The surface this nanobody covers is a largely helical patch on a carrier domain-containing protein from Halieaceae. Leucine, methionine, valine and proline side chains make much of it hydrophobic, with serines, asparagines and exposed backbone offering hydrogen bonds.

Target sequence: MADYQSCLAFLCELLQKYNRKRVMINENTGLVTDLGLSSLEVMEVIEQIEDHYDISIPLNILPDVNTVADLARKIRDINS

Starting nanobody: EVQLVESGGGLVQAGGSLRLSCVASGITIGGRFLAWYRQPPGNERDWVATIFRKRLYYADSVKGRFTVSRDNAKNTLYLQMNSLEPEDTATYYCWDLEGRIWGQGTLVTVSS

Modelled complex:
Amino acid sequence: MADYQSCLAFLCELLQKYNRKRVMINENTGLVTDLGLSSLEVMEVIEQIEDHYDISIPLNILPDVNTVADLARKIRDINS
Amino acid sequence: EVQLVESGGGLVQAGGSLRLSCVASGITIGGRFLAWYRQPPGNERDWVATIFRKRLYYADSVKGRFTVSRDNAKNTLYLQMNSLEPEDTATYYCWDLEGRIWGQGTLVTVSS
């Protein structure tokens, strides 16, 4: 079972691949608003998360996810 | 300034059809992740359909009845709703992932 801190660590590492602007990535970092991810990049990140945790992320939650913390909480909740 | 404006909602009898439109301004919609959501009266928002590039995704409850599409020349997202049921009654919203912008919504009421 993934907890919040392990999800956060995984996400911060994963998102470094997309950190073209070399911003600090932490729980308050916005996927779109700070990192500037395109629709494709967001979906690539989602797919990598699904593969890593062997889960399906429902599309209903996407509007609630802005920051790394938001995403980590959703992953934890799905894995719980 | 990015705006999404839905239209096409109304009152329809069960078994009927409606086509919703979502006109975008301030962005070019081609290739973007765009979705329809709905909020039934007094209930939580439910995902309905998504178009992303050439891929179409649907909630199980609407598969075979609803079709999402876009017209890049008109910068418009569509939702064709066929075989409407009373449980489809909701305010329908379009949503743009990259802009994180909602439209104002258009009410669909399906009477039995």
């Amino acid at each position: 079972m993934a907890d919040y801190q392990s999800c956060l660590a995984f996400l911060c590492e994963l998102l470094q691949k997309y950190n073209r602007k070399r911003v600090m990535i932490n729980e308050n970092t916005g996927l779109v608003t700070d990192l500037g991810l395109s629709s494709l990049e967001v979906m690539e990140v989602i797919e990598q998360i699904e593969d890593h945790y062997d889960i399906s992320i429902p599309l209903n939650i996407l509007p609630d996810v802005n920051t790394v913390a938001d995403l980590a909480r959703k992953i934890r909740d799905i894995n719980s | 300034e990015v705006q999404l404006v839905e239209s096409g909602g109304g009152l329809v009898q069960a078994g009927g059809s409606l086509r919703l439109s979502c006109v975008a301004s301030g962005i070019t919609i081609g290739g973007r992740f765009l979705a329809w959501y709905r909020q039934p009266p007094g209930n939580e928002r439910d995902w309905v359909a998504t178009i992303f590039r050439k891929r179409l995704y649907y909630a199980d409850s609407v598969k075979g009845r609803f079709t999402v599409s876009r017209d890049n020349a008109k910068n418009t997202l569509y939702l064709q709703m066929n075989s409407l049921e009373p449980e489809d009654t909701a305010t329908y919203y379009c949503w743009d992932l990259e802009g994180r912008i909602w439209g104002q919504g258009t009410l669909v009421t399906v009477s039995s």

All structures and effects described here come from computation, and none has been measured in the laboratory. Residues are numbered sequentially along each chain, without an antibody numbering scheme. Each variant is built from and compared with the parent, the best design so far, which changes only when a variant improves on it.

The first variant has isoleucine in place of the binder's Leu97, a CDR3 residue that rests against target Ser39 and Val42. Computed binding goes down, and the model cannot place the nanobody with confidence. Isoleucine is as large and as hydrophobic as leucine but branches closer to the backbone, so shape may matter here.

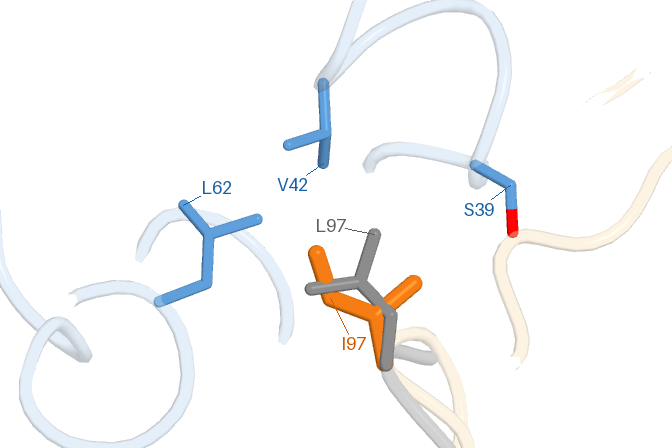
Isoleucine in place of binder Leu97 near target Ser39, Val42 and Leu62, with the old side chain gray, the new one orange and target residues blue. Only one of the repeated predictions is pictured each time, with dashes for its possible hydrogen bonds; the description keeps to bonds found in a majority of the models.

Glycine in place of the same Leu97 takes away the side chain that meets target Ser39 and Val42. The predicted effect is strongly negative, again with no reliable arrangement of the complex. Glycine probably leaves a gap and makes the loop more flexible.

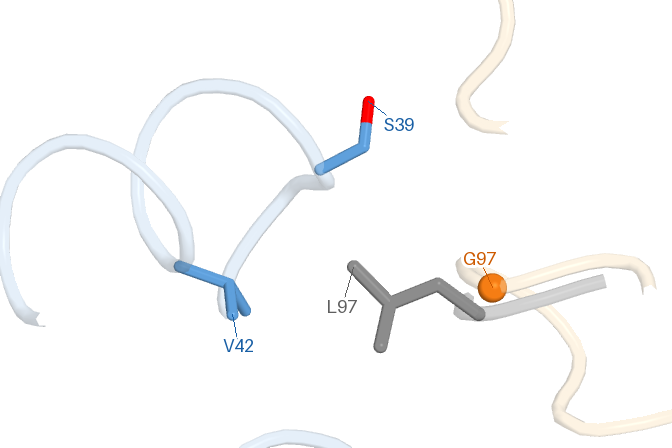
Glycine in place of binder Leu97, beside target Ser39 and Val42.

Next come aspartate in place of Gly31 in CDR1 and alanine in place of Gly99 in CDR3. Neither glycine touches the target consistently. Computed binding rises sharply, and this variant becomes the parent. The new residues make no lasting contact either, though the binder's framework Tyr37 gains a hydrogen bond to the backbone of target Asn60. Replacing glycines may steady the loops, but the contacts do not establish this, and neither swap can be credited alone.

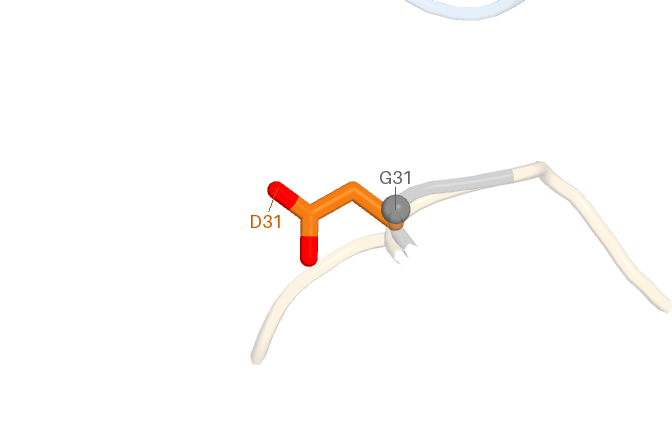
Aspartate in place of binder Gly31, with no target residue close enough to draw.

Serine in place of Arg32 shortens a CDR1 residue that only grazes target Ser39. The predicted effect is negative. Serine grazes the same residue, and the differences lie elsewhere: binder Tyr37 moves its hydrogen bond from the backbone of target Asn60 to that of Leu59, binder Trp47 gains contacts with both, and binder Tyr57 leaves Leu59. The arginine may help indirectly to seat the nanobody.

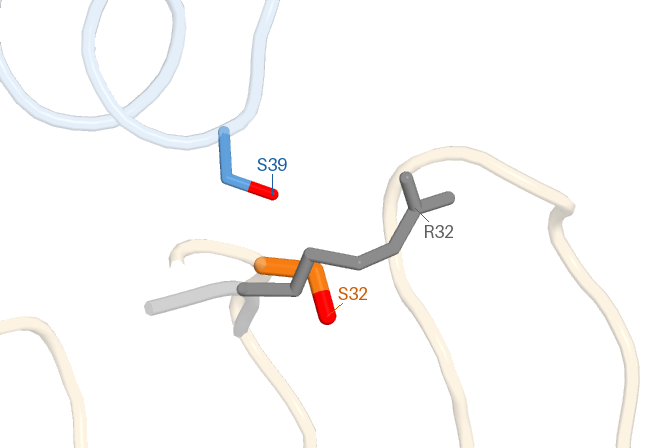
Serine in place of binder Arg32, near target Ser39.

Another variant combines glutamine in place of Phe52 with tyrosine in place of Leu97. The CDR2 phenylalanine lies against target Ser39, Leu40 and Met43, and the leucine against Ser39 and Val42. Computed binding falls steeply. Gln52 loses target Leu40, while Tyr97 keeps the leucine's partners and adds Val32 and Ser38. Neighboring contacts also shift, with binder Arg100 leaving target Asn66. A polar amide on a hydrophobic patch or an oversized ring could each be responsible.

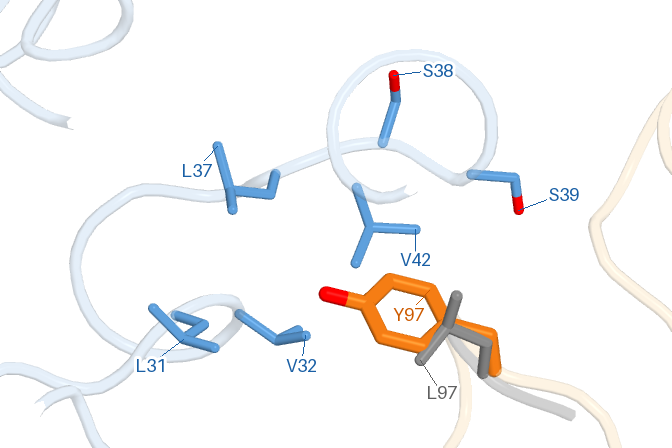
Tyrosine in place of binder Leu97, among target Leu31, Val32, Leu37, Ser38, Ser39 and Val42.

Tyrosine in place of Phe52, on its own, adds just a hydroxyl to the ring covering target Ser39, Leu40 and Met43. The predicted effect is large and negative. The ring keeps those partners, while binder Tyr37 switches from the backbone of target Asn60 to Leu59 and binder Trp47 also meets Leu59. The contacts give no clear cause, but a hydroxyl may be costly to shield from water beside leucine and methionine.

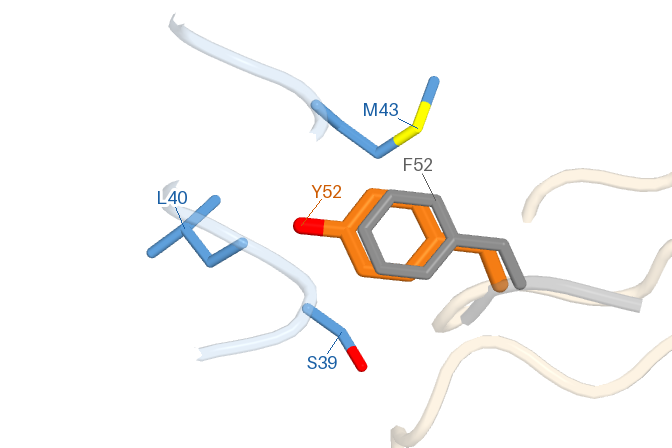
Tyrosine in place of binder Phe52, against target Ser39, Leu40 and Met43.

In CDR1, leucine goes in place of Phe33, which contacts target Met43, Leu59 and Leu62 and forms a hydrogen bond to Ser39 through its own backbone. Computed binding goes up, making this the new parent, with Asp31 and Ala99 retained. Leu33 preserves the hydrogen bond and the contacts with Met43 and Leu62 but gives up Leu59, and binder Arg53 now reaches target Leu40. A smaller hydrophobic side chain may let the surfaces settle together more comfortably.

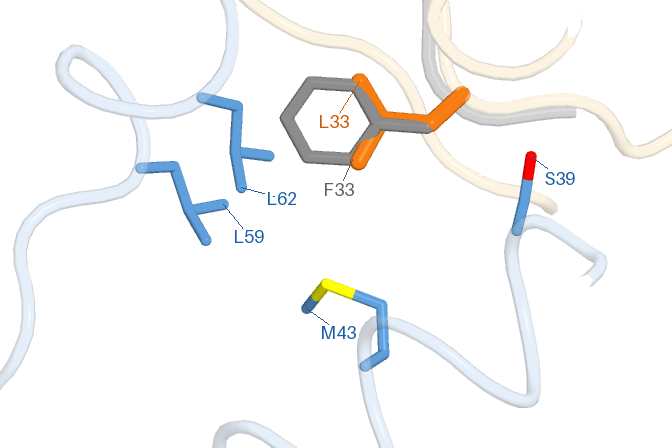
Leucine in place of binder Phe33, with target Ser39, Met43, Leu59 and Leu62.

Asparagine in place of Glu98 alters a CDR3 residue that lies against target Ser38 and Ser39 and hydrogen-bonds to both the backbone and side chain of Ser39. Computed binding drops a long way. Asn98 still bonds to Ser39 and even adds the backbone of target Leu37, although it packs only against Ser38. The likely loss is glutamate's reach or charge: backbone NH groups at the start of a helix, where Ser39 appears to sit, suit a carboxylate especially well.

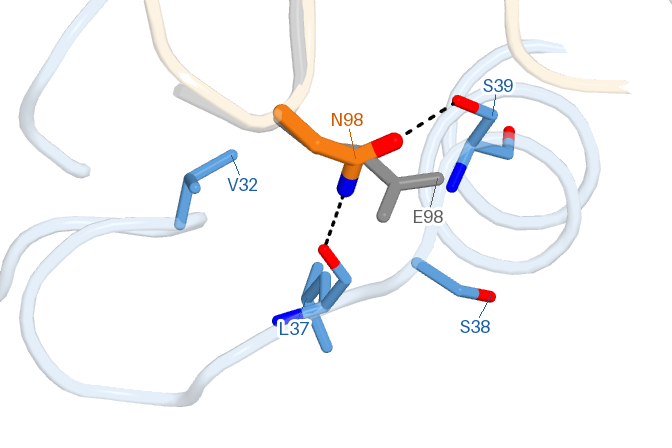
Asparagine in place of binder Glu98, near target Val32, Leu37, Ser38 and Ser39.

Tyrosine in place of Phe52 returns, now in the parent carrying Leu33, where the ring still covers target Ser39, Leu40 and Met43. Once more the predicted effect is strongly negative. Tyrosine holds the same partners, while binder Arg53 loses target Leu40 and binder Arg100 picks up target Val32. The surrounding shifts differ between the two parents, which points to the hydroxyl itself as the problem.

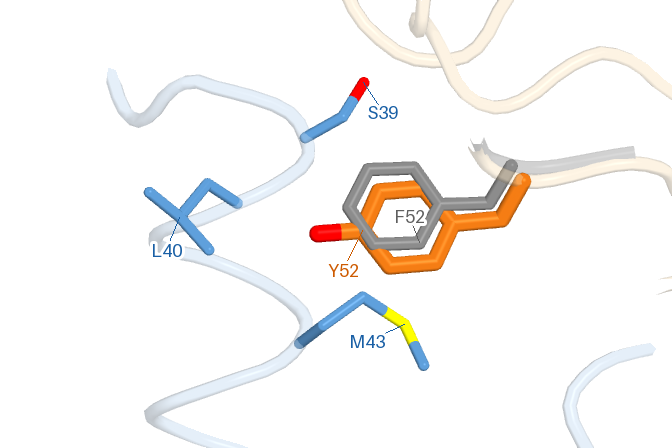
Tyrosine in place of Phe52 in the Leu33 binder, beside target Ser39, Leu40 and Met43.

Methionine in place of Arg53 is paired with isoleucine in place of Trp95. The CDR2 arginine touches target Leu40, and the CDR3 tryptophan covers target Leu62 and Pro63. Computed binding goes far down, and no trustworthy pose emerges. Isoleucine cannot supply the flat ring that often pairs well with proline, a plausible cause, though the methionine may contribute.

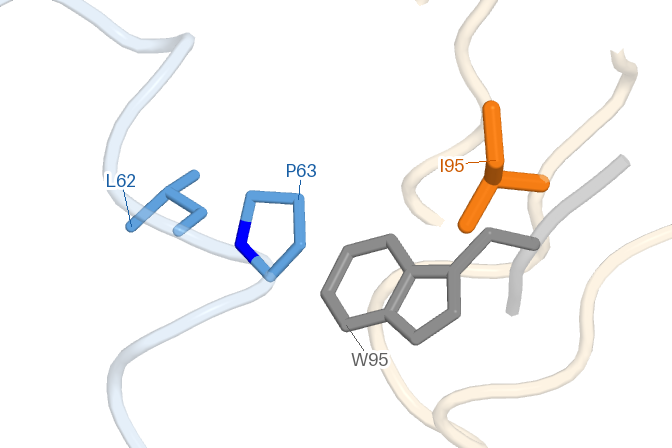
Isoleucine in place of binder Trp95, next to target Leu62 and Pro63.

Lysine in place of Arg100 keeps the positive charge on a CDR3 residue that hydrogen-bonds to the backbone of target Leu62, Pro63 and Val65 and leans on Asn66. The predicted effect is heavily negative. Lys100 retains the Val65 bond, bonds to Asn66 and touches target Val32, but loses Leu62 and Pro63. Arginine's broad guanidinium group can span neighboring carbonyl oxygens, which lysine's compact tip probably cannot match.

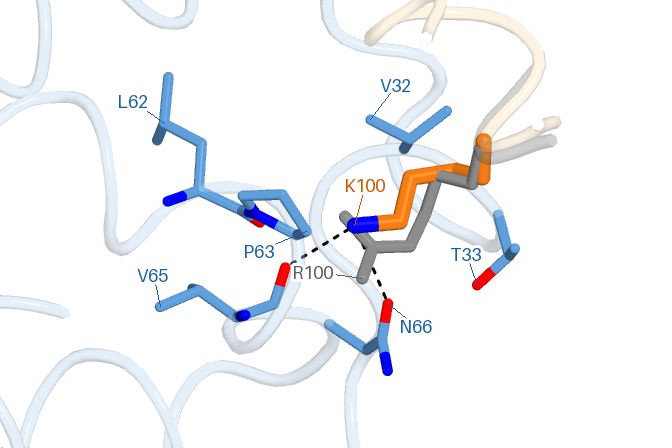
Lysine in place of binder Arg100, with target Val32, Thr33, Leu62, Pro63, Val65 and Asn66.

The following variant has alanine in place of Arg32, which brushes target Ser39, and isoleucine in place of Leu97, which contacts target Ser39 and Val42. Computed binding declines greatly, and the nanobody's position becomes uncertain. This agrees with the earlier results for isoleucine at 97 and a short side chain at 32, without separating their shares.

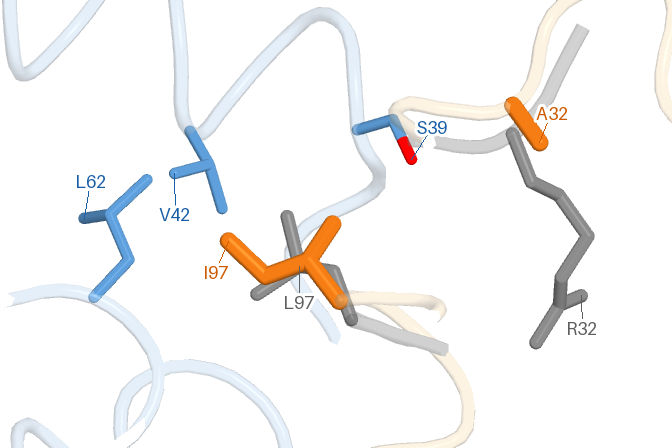
Isoleucine in place of binder Leu97 and alanine in place of Arg32, near target Ser39, Val42 and Leu62.

Serine in place of Leu97 and methionine in place of Arg100 change both the packing against target Ser39 and Val42 and the residue that bonds to the backbone of target Leu62, Pro63 and Val65. The predicted effect is very negative, with no dependable model of the complex. Serine offers little hydrophobic surface and methionine's side chain cannot donate those hydrogen bonds, so either could account for it.

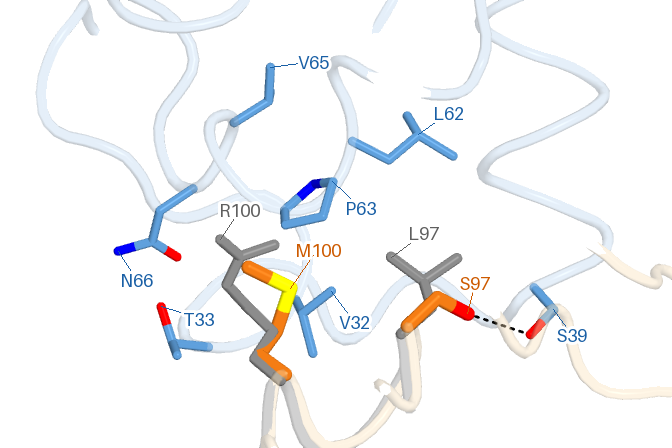
Methionine in place of binder Arg100 and serine in place of Leu97, with target Val32, Thr33, Ser39, Leu62, Pro63, Val65 and Asn66.

Phenylalanine in place of Tyr57 removes the hydroxyl from a CDR2 ring that rests on target Leu59. Computed binding is essentially unchanged, and the parent keeps its tyrosine. Phe57 makes the same contact, suggesting that the hydroxyl adds little here.

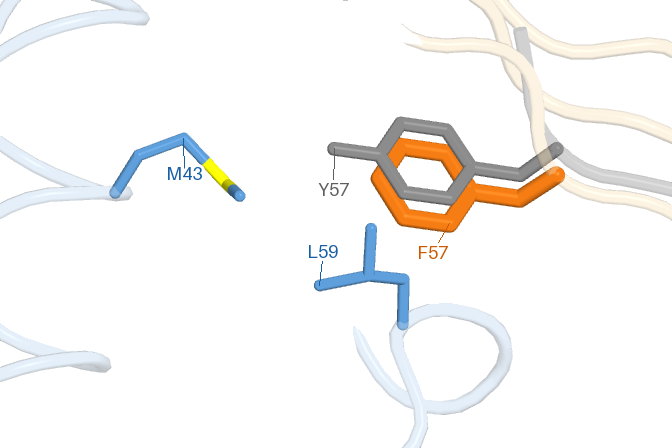
Phenylalanine in place of binder Tyr57, near target Met43 and Leu59.

Within CDR3, methionine in place of Trp95 accompanies tyrosine in place of Glu98. The tryptophan lies over target Leu62 and Pro63, and the glutamate hydrogen-bonds to target Ser39. A large fall in computed binding follows, and the model settles on no convincing pose. Losing the broad ring, the carboxylate or both is the likely reason.

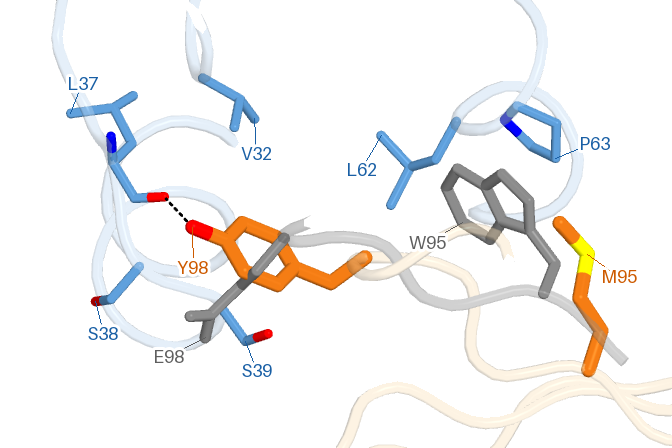
Tyrosine in place of binder Glu98 and methionine in place of Trp95, with target Val32, Leu37, Ser38, Ser39, Leu62 and Pro63.

Tryptophan in place of Arg55 comes with isoleucine in place of Trp95. In the parent, this CDR2 arginine forms a salt bridge with target Glu47, while Trp95 contacts target Leu62 and Pro63. The predicted effect is strongly negative, and the nanobody cannot be placed reliably. Tryptophan cannot form the salt bridge, but Ile95 also appeared in an earlier variant that fared similarly, so the value of the bridge remains unknown.

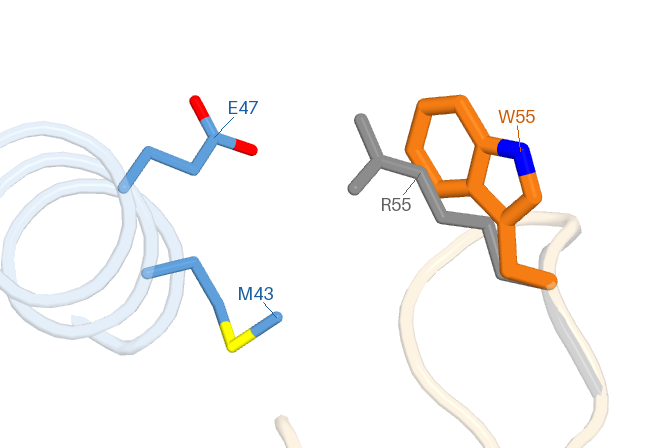
Tryptophan in place of binder Arg55, laid onto the earlier design's pose, near target Met43 and Glu47.

Glycine in place of Arg100 removes the side chain that reaches target Asn66 and the backbone of Leu62, Pro63 and Val65. Computed binding goes down sharply. Gly100 has no persistent contact with the target. Together with the lysine variant, this suggests that arginine's particular hydrogen bonds matter.

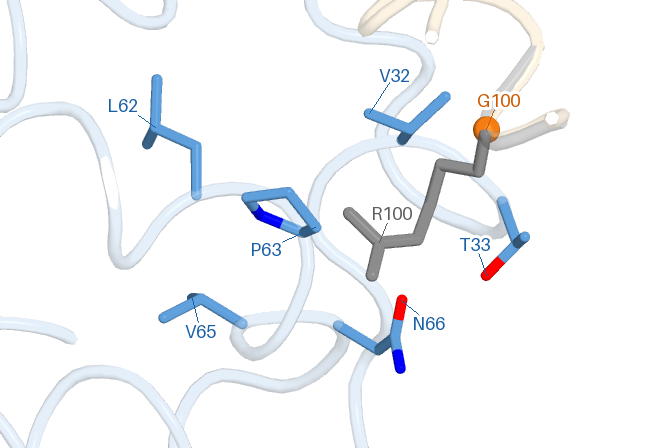
Glycine in place of binder Arg100, with target Val32, Thr33, Leu62, Pro63, Val65 and Asn66.

Valine in place of Phe52 and threonine in place of Tyr57 shrink two CDR2 rings, one against target Ser39, Leu40 and Met43 and the other against Leu59. The predicted effect is negative. Val52 no longer reaches Leu40, Thr57 only skims Leu59, and binder Tyr37 loses its bond to the backbone of target Asn60. Reduced hydrophobic coverage is a reasonable explanation, though it cannot be pinned on either swap.

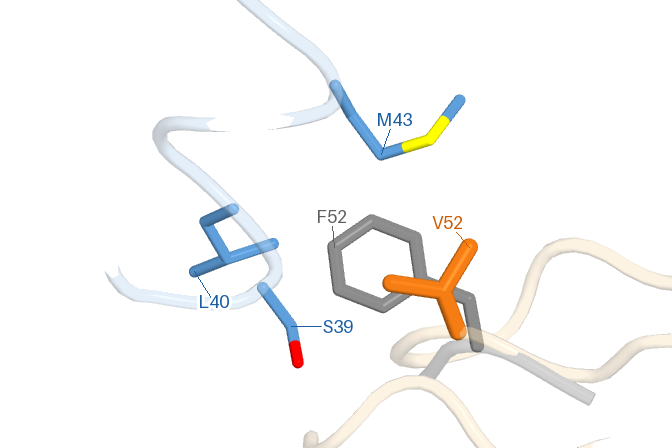
Valine in place of binder Phe52, beside target Ser39, Leu40 and Met43.

The best design overall carries aspartate in place of Gly31, leucine in place of Phe33 and alanine in place of Gly99. Its computed binding is far above that of the starting nanobody, and its interface is modelled with confidence.

Final nanobody: EVQLVESGGGLVQAGGSLRLSCVASGITIGDRLLAWYRQPPGNERDWVATIFRKRLYYADSVKGRFTVSRDNAKNTLYLQMNSLEPEDTATYYCWDLEARIWGQGTLVTVSS

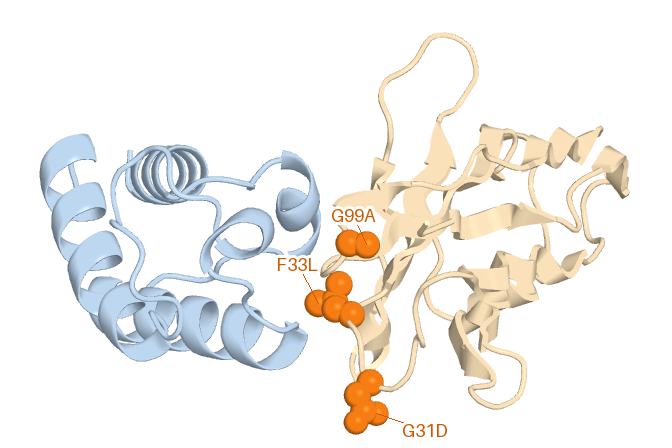
The final complex, with the target pale blue, the binder pale orange and the side chains that differ from the start as orange spheres.

Against this target, the predictions favor closely fitted hydrophobic side chains alongside specific hydrogen bonds. The binder does best with leucine at 33 against target Met43 and Leu62, phenylalanine at 52 over Leu40 and Met43, and leucine at 97 against Ser39 and Val42. Glutamate at 98 suits target Ser39, and arginine at 100 suits the exposed backbone of Leu62, Pro63 and Val65. Either tyrosine or phenylalanine serves at 57 against target Leu59. Asp31 and Ala99 are favored as a pair despite making no steady contact, and Arg32 is preferred over serine.

Binder Trp95 over target Leu62 and Pro63, Arg53 against Leu40 and Arg55 opposite Glu47 also look worth keeping, though they were changed only in combination. The framework residues Tyr37, Trp47 and Trp102 complete the contact with target Asn60 and Pro63 and were never varied. The predictions argue against a hydroxyl on the ring at 52, early branching or loss of the side chain at 97, a short neutral amide at 98, and lysine or glycine at 100. Even chemically similar residues are predicted to be poor substitutes at these positions.